Biochemist: The target is the ethanolamine utilization protein EutQ from Alphaproteobacteria: MSDAKKYDGNAIDLTVKEGGGGNVVATVNCAISNKLGGGIGVFENCHIPWTVTYDEIIYGLKGTMEIHTEEGIHTVGAGDIMWLPAGTELIYVANEAAKFFFAVAPCTESKAGQSTVVHTPVPPEPKS

The starting nanobody, numbered sequentially, is: EVQLVESGGGLVQAGGSLRLSCVASGIIDDEHMFAWYRQPPGNERDWVATIFQRLKTVADSVKGRFTVSRDNAKNTLYLQMNSLEPEDTATYYCWDYKSKIWGQGTLVTVSS

Structure prediction before any mutation:
């Protein structure tokens, strides 16, 4: 059981590494809580296939991304809330940087304070 | 050495239909995510459609007109294009995210 702690989200380094499609930092993960996980992230220039194994809420902070699901394409911008039940097959799509908060239940297996970098960049130009 | 070969392009009148094919030289499976992109003459490449497992999505500009599908037994992806408009004129490419390979492209010209 850990103490209550504030994380300065503006101080979190969300730099997307060269060739990557995002950076996700789970400030709360299974090392801190066995019930809930969450943090902030950014996606940019990416098409990221994912199947959520947890229930997830995403809140848009800046920019716009799309979440492609069987039900359709969902645009998530600043102020939008996206619900993703466990088992949802999706593709995260971002053409420009999209920053978001997320919370998941149950927790994730990331170490506390460790960033997660997602590498699925936009396809390069076709060779002529 | 996976290769992708598009076919089915050609000249078609506005309002017409075409079906593009993309044949993979290797075996494809459910871990392969594929996309169709198009490059209009003198312009940047635009995303058209993506297929991953059961998930099929298309760009808003072609929603209701274009449908993406796959036949894994034939190692083939399809793009069904209906109600074609002159703005759909482009070279169409398929892309395999897993192999990180483009096809050579197939030209679609839509005349008024």
């Amino acid at each position: 059981m850990s103490d209550a702690k504030k994380y300065d989200g503006n101080a979190i380094d969300l730099t997307v590494k060269e060739g990557g499609g995002g950076n996700v930092v789970a400030t709360v993960n299974c090392a801190i809580s066995n019930k809930l996980g969450g943090g902030i992230g950014v996606f940019e220039n990416c098409h990221i296939p994912w199947t959520v194994t947890y229930d997830e809420i995403i809140y848009g902070l800046k920019g716009t991304m799309e979440i492609h699901t069987e039900e359709g394409i969902h645009t998530v911008g600043a102020g939008d809330i996206m619900w993703l039940p466990a088992g949802t097959e999706l593709i995260y799509v971002a053409n420009e940087a999209a920053k978001f908060f997320f919370a998941v239940a149950p927790c994730t297996e990331s170490k506390a304070g460790q960033s997660t970098v997602v590498h699925t960049p936009v396809p390069p130009e076709p060779k002529s | 050495e996976v290769q992708l070969v598009e076919s089915g392009g050609g000249l078609v009148q506005a309002g017409g239909s075409l079906r593009l094919s993309c044949v993979a030289s290797g075996i494809i499976d459910d871990e392969h995510m594929f996309a169709w992109y198009r490059q209009p003459p003198g312009n940047e490449r635009d995303w058209v459609a993506t297929i991953f497992q059961r998930l099929k999505t298309v760009a808003d500009s072609v929603k209701g007109r274009f449908t993406v599908s796959r036949d894994n037994a034939k190692n083939t992806l399809y793009l069904q294009m209906n109600s074609l408009e002159p703005e759909d004129t482009a070279t169409y490419y398929c892309w395999d995210y897993k192999s990180k390979i483009w096809g050579q492209g197939t030209l679609v010209t839509v005349s008024s």

How does it sit?

Structural biologist: Its CDR2 lies against target strands bearing Pro49, His68, Glu89 and Ile91, while CDR3 and framework residues meet a loop carrying target Pro123 and Pro124. All structures and outcomes here are predictions, with no binding measured.

Biochemist: Binder Phe52 contacts target Pro49, Arg54 pairs with Glu89, Val58 grazes Ile73, and Tyr97 hydrogen-bonds to His47. Does p.Phe52Leu + p.Arg54Thr + p.Val58Glu + p.Tyr97Val preserve, improve or reduce predicted binding?

Structural biologist: It reduces it sharply, leaving no reliable pose. Losing aromatic surface and a salt bridge may both matter.

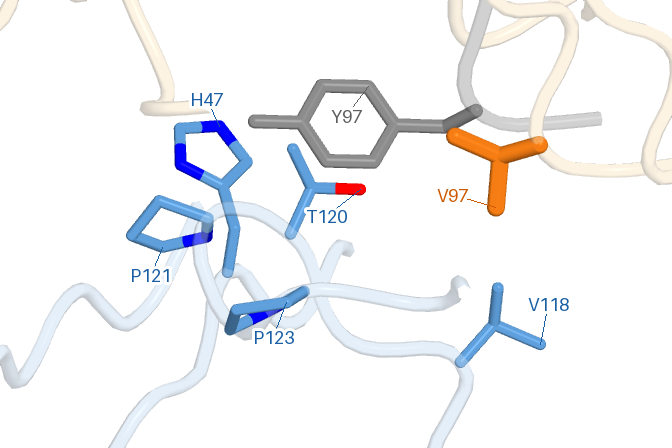
Binder p.Tyr97Val near target His47 and Pro123, with the old side chain gray, the new orange and target residues blue. Throughout, dashed lines are the polar contacts of just the one model drawn; the description keeps to bonds found in a majority of the models.

Biochemist: In the binder, Thr50 and Leu55 touch target Ile91. Does p.Thr50Glu + p.Arg54Phe + p.Leu55Phe + p.Tyr97Arg push modelled affinity up or down?

Structural biologist: Far down, with placement uncertain. A charge beside greasy Ile91 could be one cost.

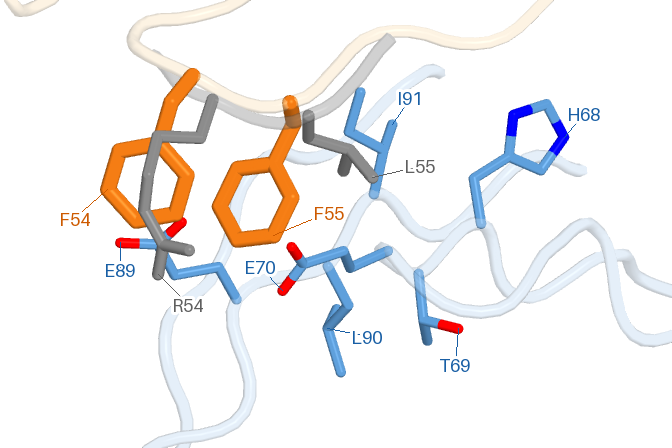
Binder p.Arg54Phe + p.Leu55Phe, overlaid on the reference pose, near target Glu89 and Ile91.

Biochemist: Binder Met33 contacts target His47, Pro49 and Ile91; Thr57 hydrogen-bonds to His68. What does p.Met33Ile + p.Leu55Thr + p.Thr57Val do to computed affinity?

Structural biologist: It lowers it greatly, and no clear pose emerges. Valine cannot make the threonine hydroxyl's bond, which may contribute.

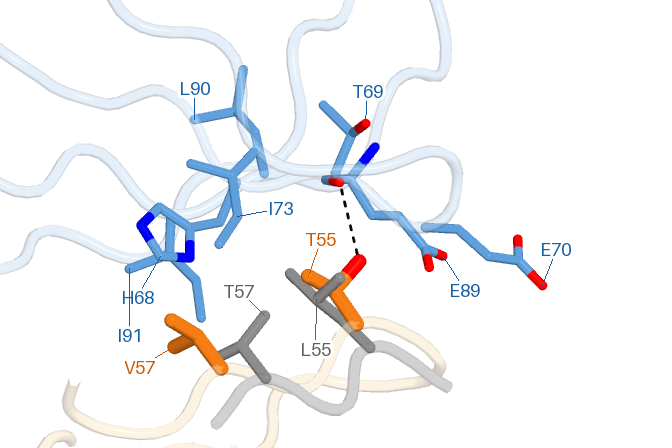
Binder p.Leu55Thr + p.Thr57Val near target His68 and Ile91.

Biochemist: Binder Trp95 rests on target Pro123 and Pro124. How does p.Thr50Ile + p.Val58Trp + p.Trp95Ser + p.Tyr97Thr compare with the reference, our best design so far?

Structural biologist: Its predicted affinity falls short, and its position is unresolved. Serine probably covers those prolines poorly.

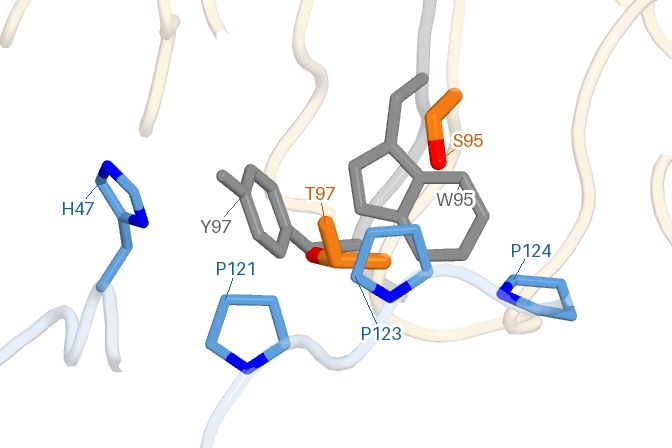
Binder p.Trp95Ser + p.Tyr97Thr near target His47, Pro123 and Pro124.

Biochemist: Both binder Trp95 and Tyr97 touch target Pro123. Is modelled binding preserved with p.Trp95Phe + p.Tyr97Gln?

Structural biologist: It is reduced, without a trustworthy pose. Shrinking one ring system and removing the other plausibly weakens packing.

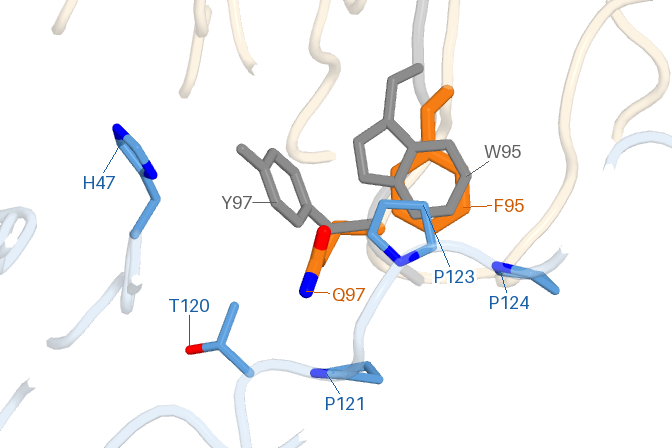
Binder p.Trp95Phe + p.Tyr97Gln near target His47 and Pro123.

Biochemist: Binder Gln53 brushes target Glu89, and Leu55 sits among His68, Thr69, Leu90 and Ile91. Which way does p.Gln53Asn + p.Leu55Trp push predicted affinity?

Structural biologist: Steeply down, with no settled placement. Tryptophan may be too bulky there.

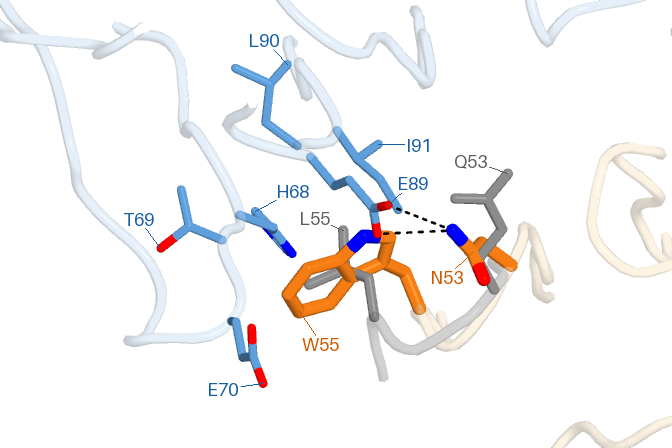
Binder p.Gln53Asn + p.Leu55Trp near target His68, Glu89 and Ile91.

Biochemist: Returning to binder Met33 and Leu55, both against target Ile91, what does p.Met33Arg + p.Leu55Ile + p.Val58Ile + p.Tyr97Leu do?

Structural biologist: It greatly lowers expected affinity and leaves the pose uncertain. Arginine may suit that largely nonpolar patch badly.

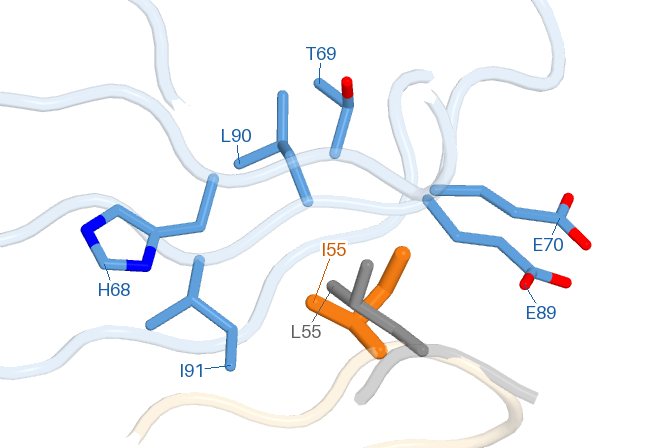
Binder p.Leu55Ile near target His68, Thr69 and Ile91.

Biochemist: Binder Phe52 lies on target Pro49, and Tyr97 on His47 and Pro123. How does p.Phe52Trp + p.Tyr97Phe compare?

Structural biologist: It outperforms the reference in predicted affinity, so both changes carry forward. Binder Trp52 reaches target Trp50 and Ile91 as well as Pro49. Phe97 gives up the hydrogen bond but packs against target His47 and Thr120. The broader indole surface may explain the gain, though neither change is isolated.

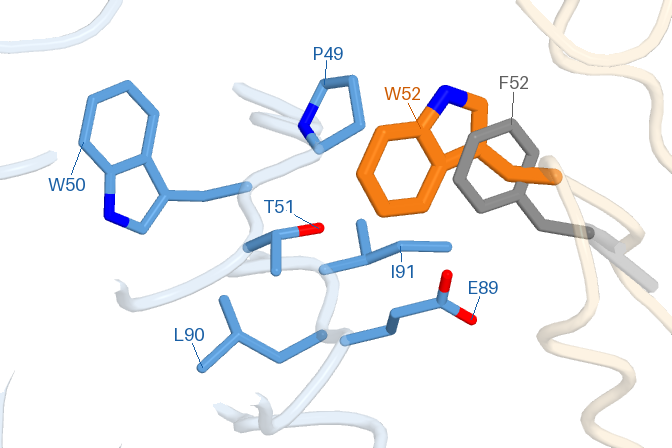
Binder p.Phe52Trp near target Pro49, Trp50 and Ile91.

Biochemist: Binder Arg54 still pairs with target Glu89, which Leu55 now touches too. Does p.Trp52Leu + p.Arg54Lys + p.Leu55Tyr + p.Phe97His preserve, improve or reduce computed binding?

Structural biologist: It reduces it heavily, with no dependable pose. Leucine at 52 probably cannot match the indole's coverage.

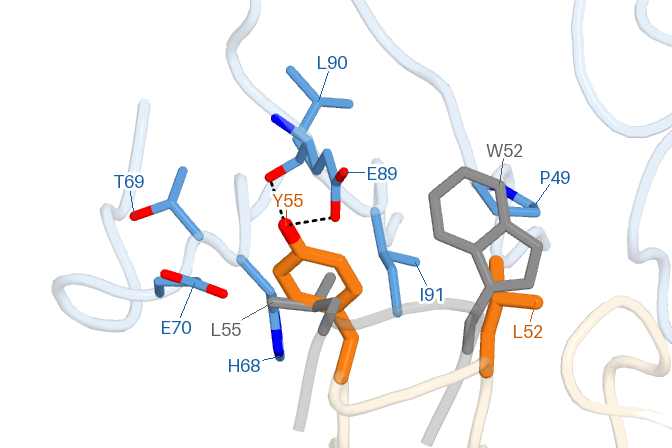
Binder p.Trp52Leu + p.Leu55Tyr near target Pro49, Glu89 and Ile91.

Biochemist: Binder Thr57 leans on target His68, and Leu55 borders Glu70 and Glu89. Does p.Arg54Thr + p.Leu55Glu + p.Thr57Ala + p.Phe97Ile move predicted affinity up or down?

Structural biologist: Far down, and the placement is unclear. Removing a positive charge and adding a negative one near those glutamates is likely unfavorable.

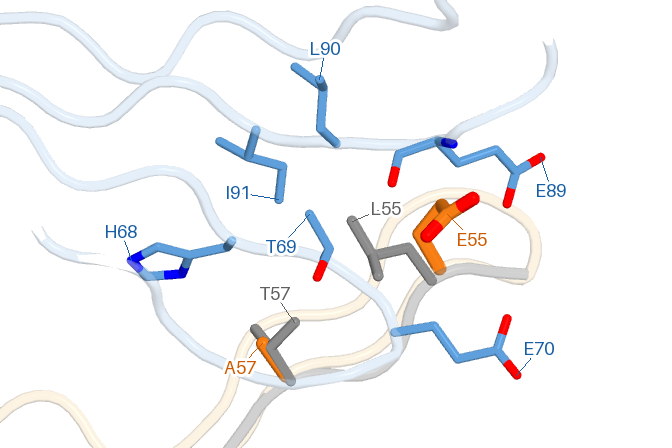
Binder p.Leu55Glu + p.Thr57Ala, overlaid on the reference pose, near target His68, Glu70 and Glu89.

Biochemist: At those same positions, what does p.Arg54Asn + p.Leu55Trp + p.Thr57Asp + p.Phe97Asp do?

Structural biologist: It lowers modelled affinity drastically, again without a convincing pose. Added bulk and acidity are both suspects.

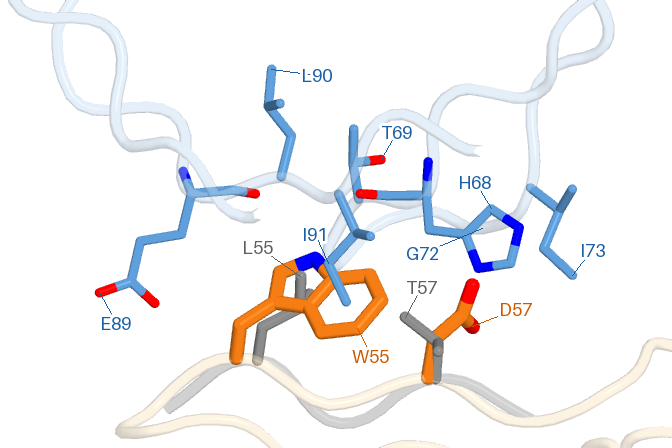
Binder p.Leu55Trp + p.Thr57Asp, overlaid on the reference pose, near target His68 and Glu89.

Biochemist: Binder Lys100, in CDR3, touches target Pro121. How does p.Thr57Val + p.Phe97Leu + p.Lys100Ala compare?

Structural biologist: It falls short in predicted affinity and cannot be placed reliably. Losing the ring against target His47 might contribute.

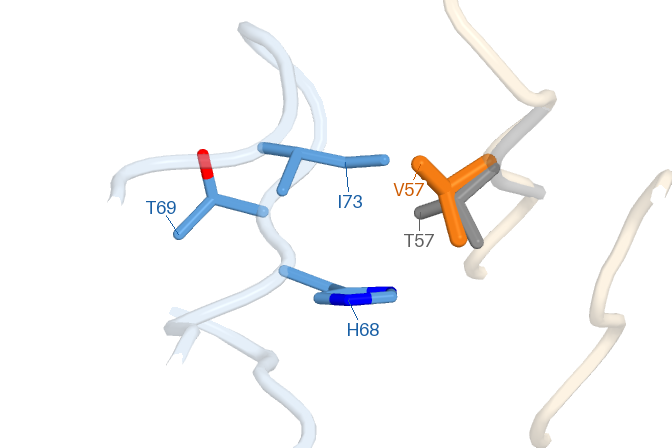
Binder p.Thr57Val, overlaid on the reference pose, near target His68 and Ile73.

Biochemist: In CDR1, binder His32 and Phe34 flank Met33 but make no lasting target contact. Does p.His32Leu + p.Met33Phe + p.Phe34Leu + p.Phe97Tyr preserve, improve or reduce expected binding?

Structural biologist: It roughly preserves it, and the reference stays. Binder Phe33 keeps target Pro49 and Ile91 but loses His47, to which Tyr97 hydrogen-bonds. Neither new leucine engages the target. Gains and losses may cancel.

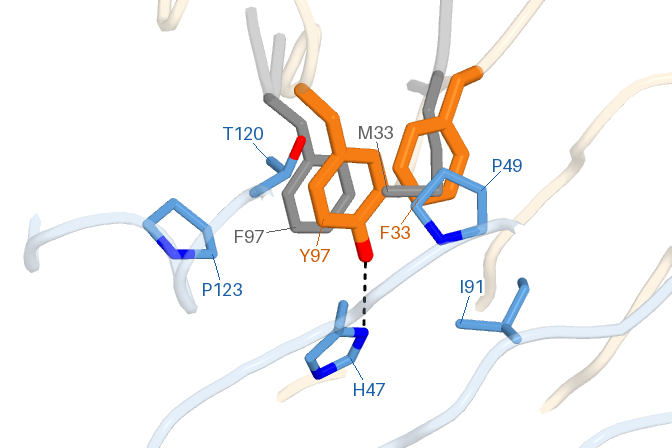
Binder p.Met33Phe + p.Phe97Tyr near target His47, Pro49 and Ile91.

Biochemist: Binder Met33 and Leu55 still share target Ile91, and Lys100 meets Pro121. Which way does p.Met33Leu + p.Leu55Val + p.Lys100Met push computed affinity?

Structural biologist: Up, making this the reference. Binder Leu33 keeps methionine's partners, Val55 contacts target His68, Thr69, Glu89 and Ile91, and Met100 has no steady partner. Binder Arg54 gains a salt bridge to target Glu70, while Arg45, Thr50 and Trp102 lose some packing. The smaller valine may let CDR2 settle better, but the credit cannot be divided.

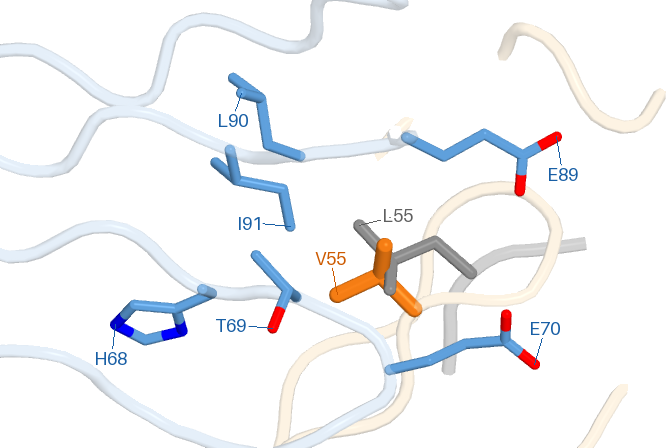
Binder p.Leu55Val near target His68, Glu70, Glu89 and Ile91.

Biochemist: Now binder Thr50 only skims target Ile91, Gln53 rests on Glu89, and Thr57 hydrogen-bonds to His68. What does p.Thr50Ser + p.Gln53Asp + p.Val55Pro + p.Thr57Ile do?

Structural biologist: It lowers predicted affinity severely, leaving the pose in doubt. Aspartate may repel target Glu89, and isoleucine lacks the hydroxyl.

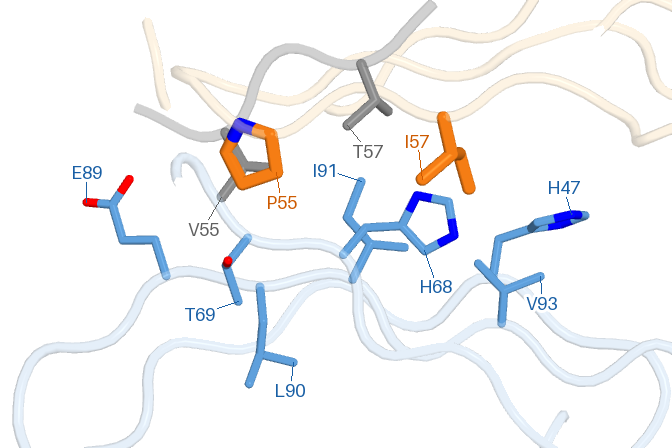
Binder p.Val55Pro + p.Thr57Ile near target His68, Glu89 and Ile91.

Biochemist: Binder Trp52 now spans target Pro49, Trp50, Glu89, Leu90 and Ile91. How does p.Leu33Phe + p.Trp52Tyr + p.Val55Gln + p.Phe97Ile compare?

Structural biologist: It falls far short in modelled affinity, with no firm placement. Binder Phe33 appeared in a tolerated combination earlier, so the other changes seem likelier causes.

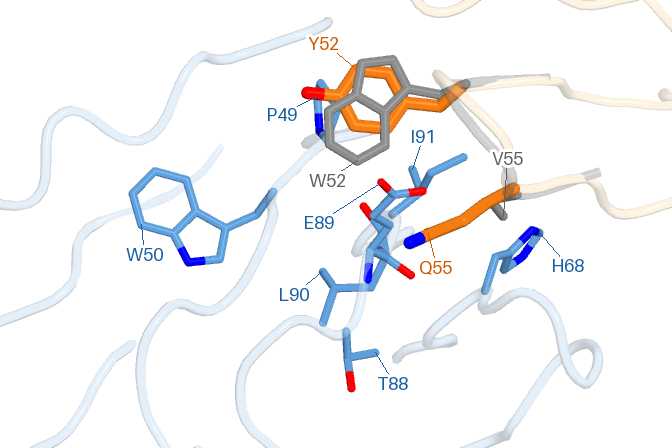
Binder p.Trp52Tyr + p.Val55Gln, overlaid on the reference pose, near target Pro49, Trp50 and Ile91.

Biochemist: Binder Arg54 bridges target Glu70 and Glu89, and Phe97 lies on His47. Is predicted binding preserved with p.Arg54Gln + p.Val55Phe + p.Phe97Tyr?

Structural biologist: It is greatly reduced, and the pose is unresolved. Tyrosine at 97 has been compatible before, which points toward the lost charge or the bulk at 55.

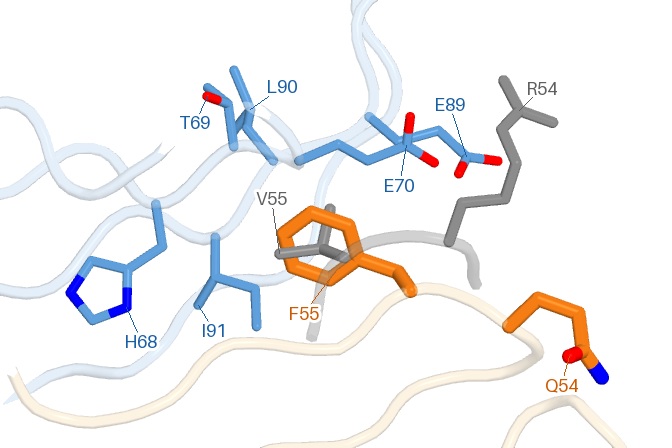
Binder p.Arg54Gln + p.Val55Phe near target Glu70, Glu89 and Ile91.

Biochemist: Binder Gln53 touches target Glu89, whereas His32, Lys98 and Ser99 lack steady partners. Does p.His32Leu + p.Gln53Lys + p.Lys98Asp + p.Ser99Asn push expected affinity up or down?

Structural biologist: Up, and all these changes carry forward. Binder Lys53 stays against target Glu89 and adds a hydrogen bond to Thr51. Its charge plausibly suits this acidic neighborhood. The others still make no stable contact, though indirect effects are possible.

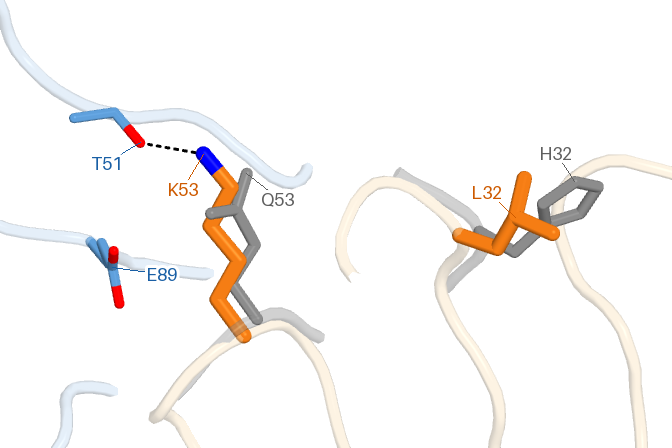
Binder p.His32Leu + p.Gln53Lys, with target Thr51 and Glu89.

Biochemist: Binder Leu33 covers target His47, Pro49 and Ile91, Arg54 meets Glu70 and Glu89, and Val55 also touches Ile91. What does p.Leu33Thr + p.Arg54Lys + p.Val55Pro do?

Structural biologist: It lowers predicted affinity greatly. Binder Thr33 only grazes target His47 and Pro49, and Lys53 loses its bond to Thr51. Lys54 and Pro55 largely keep their predecessors' contacts, so poorer packing at 33 is a plausible cause, though not an isolated one.

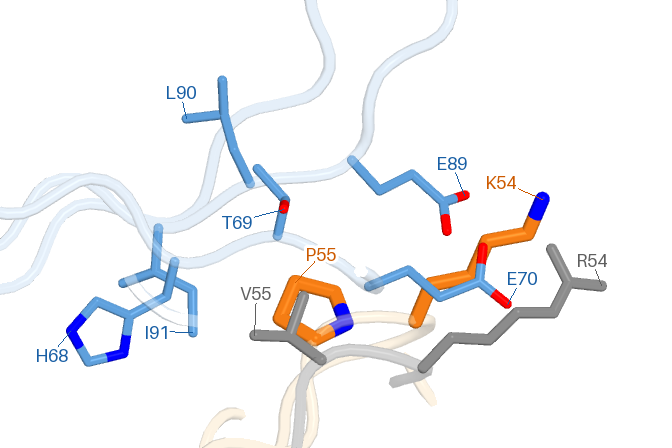
Binder p.Arg54Lys + p.Val55Pro near target Glu70, Glu89 and Ile91.

Biochemist: Which design is best overall?

Structural biologist: The reference from the trial that introduced Lys53, with a confidently modelled interface and far better predicted binding than the start: EVQLVESGGGLVQAGGSLRLSCVASGIIDDELLFAWYRQPPGNERDWVATIWKRVKTVADSVKGRFTVSRDNAKNTLYLQMNSLEPEDTATYYCWDFDNMIWGQGTLVTVSS

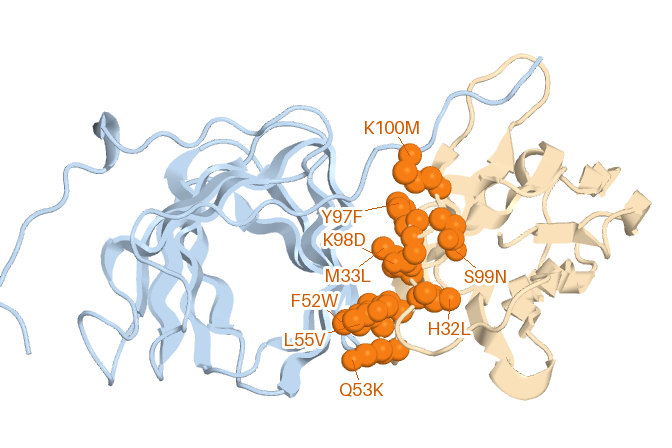
The final complex, with the target pale blue, the binder pale orange and side chains differing from the start as orange spheres.

Biochemist: What does this target want from a binder?

Structural biologist: The predictions favor nonpolar packing around target Pro49 and Ile91: tryptophan at binder position 52, a substantial hydrophobe such as leucine at 33, and compact valine at 55. Near target Glu70 and Glu89, they favor Lys53 and Arg54, with Thr57 hydrogen-bonding to His68. Binder 97 suits phenylalanine or tyrosine against target His47, while binder Tyr37, Trp95 and Trp102 cover the proline-rich loop.

They disfavor acidic residues in CDR2, aromatic bulk or polar side chains at 55, replacing Arg54 or Thr57, and shrinking the ring systems at 52, 95 or 97. Every trial combines changes, so each preference remains an inference.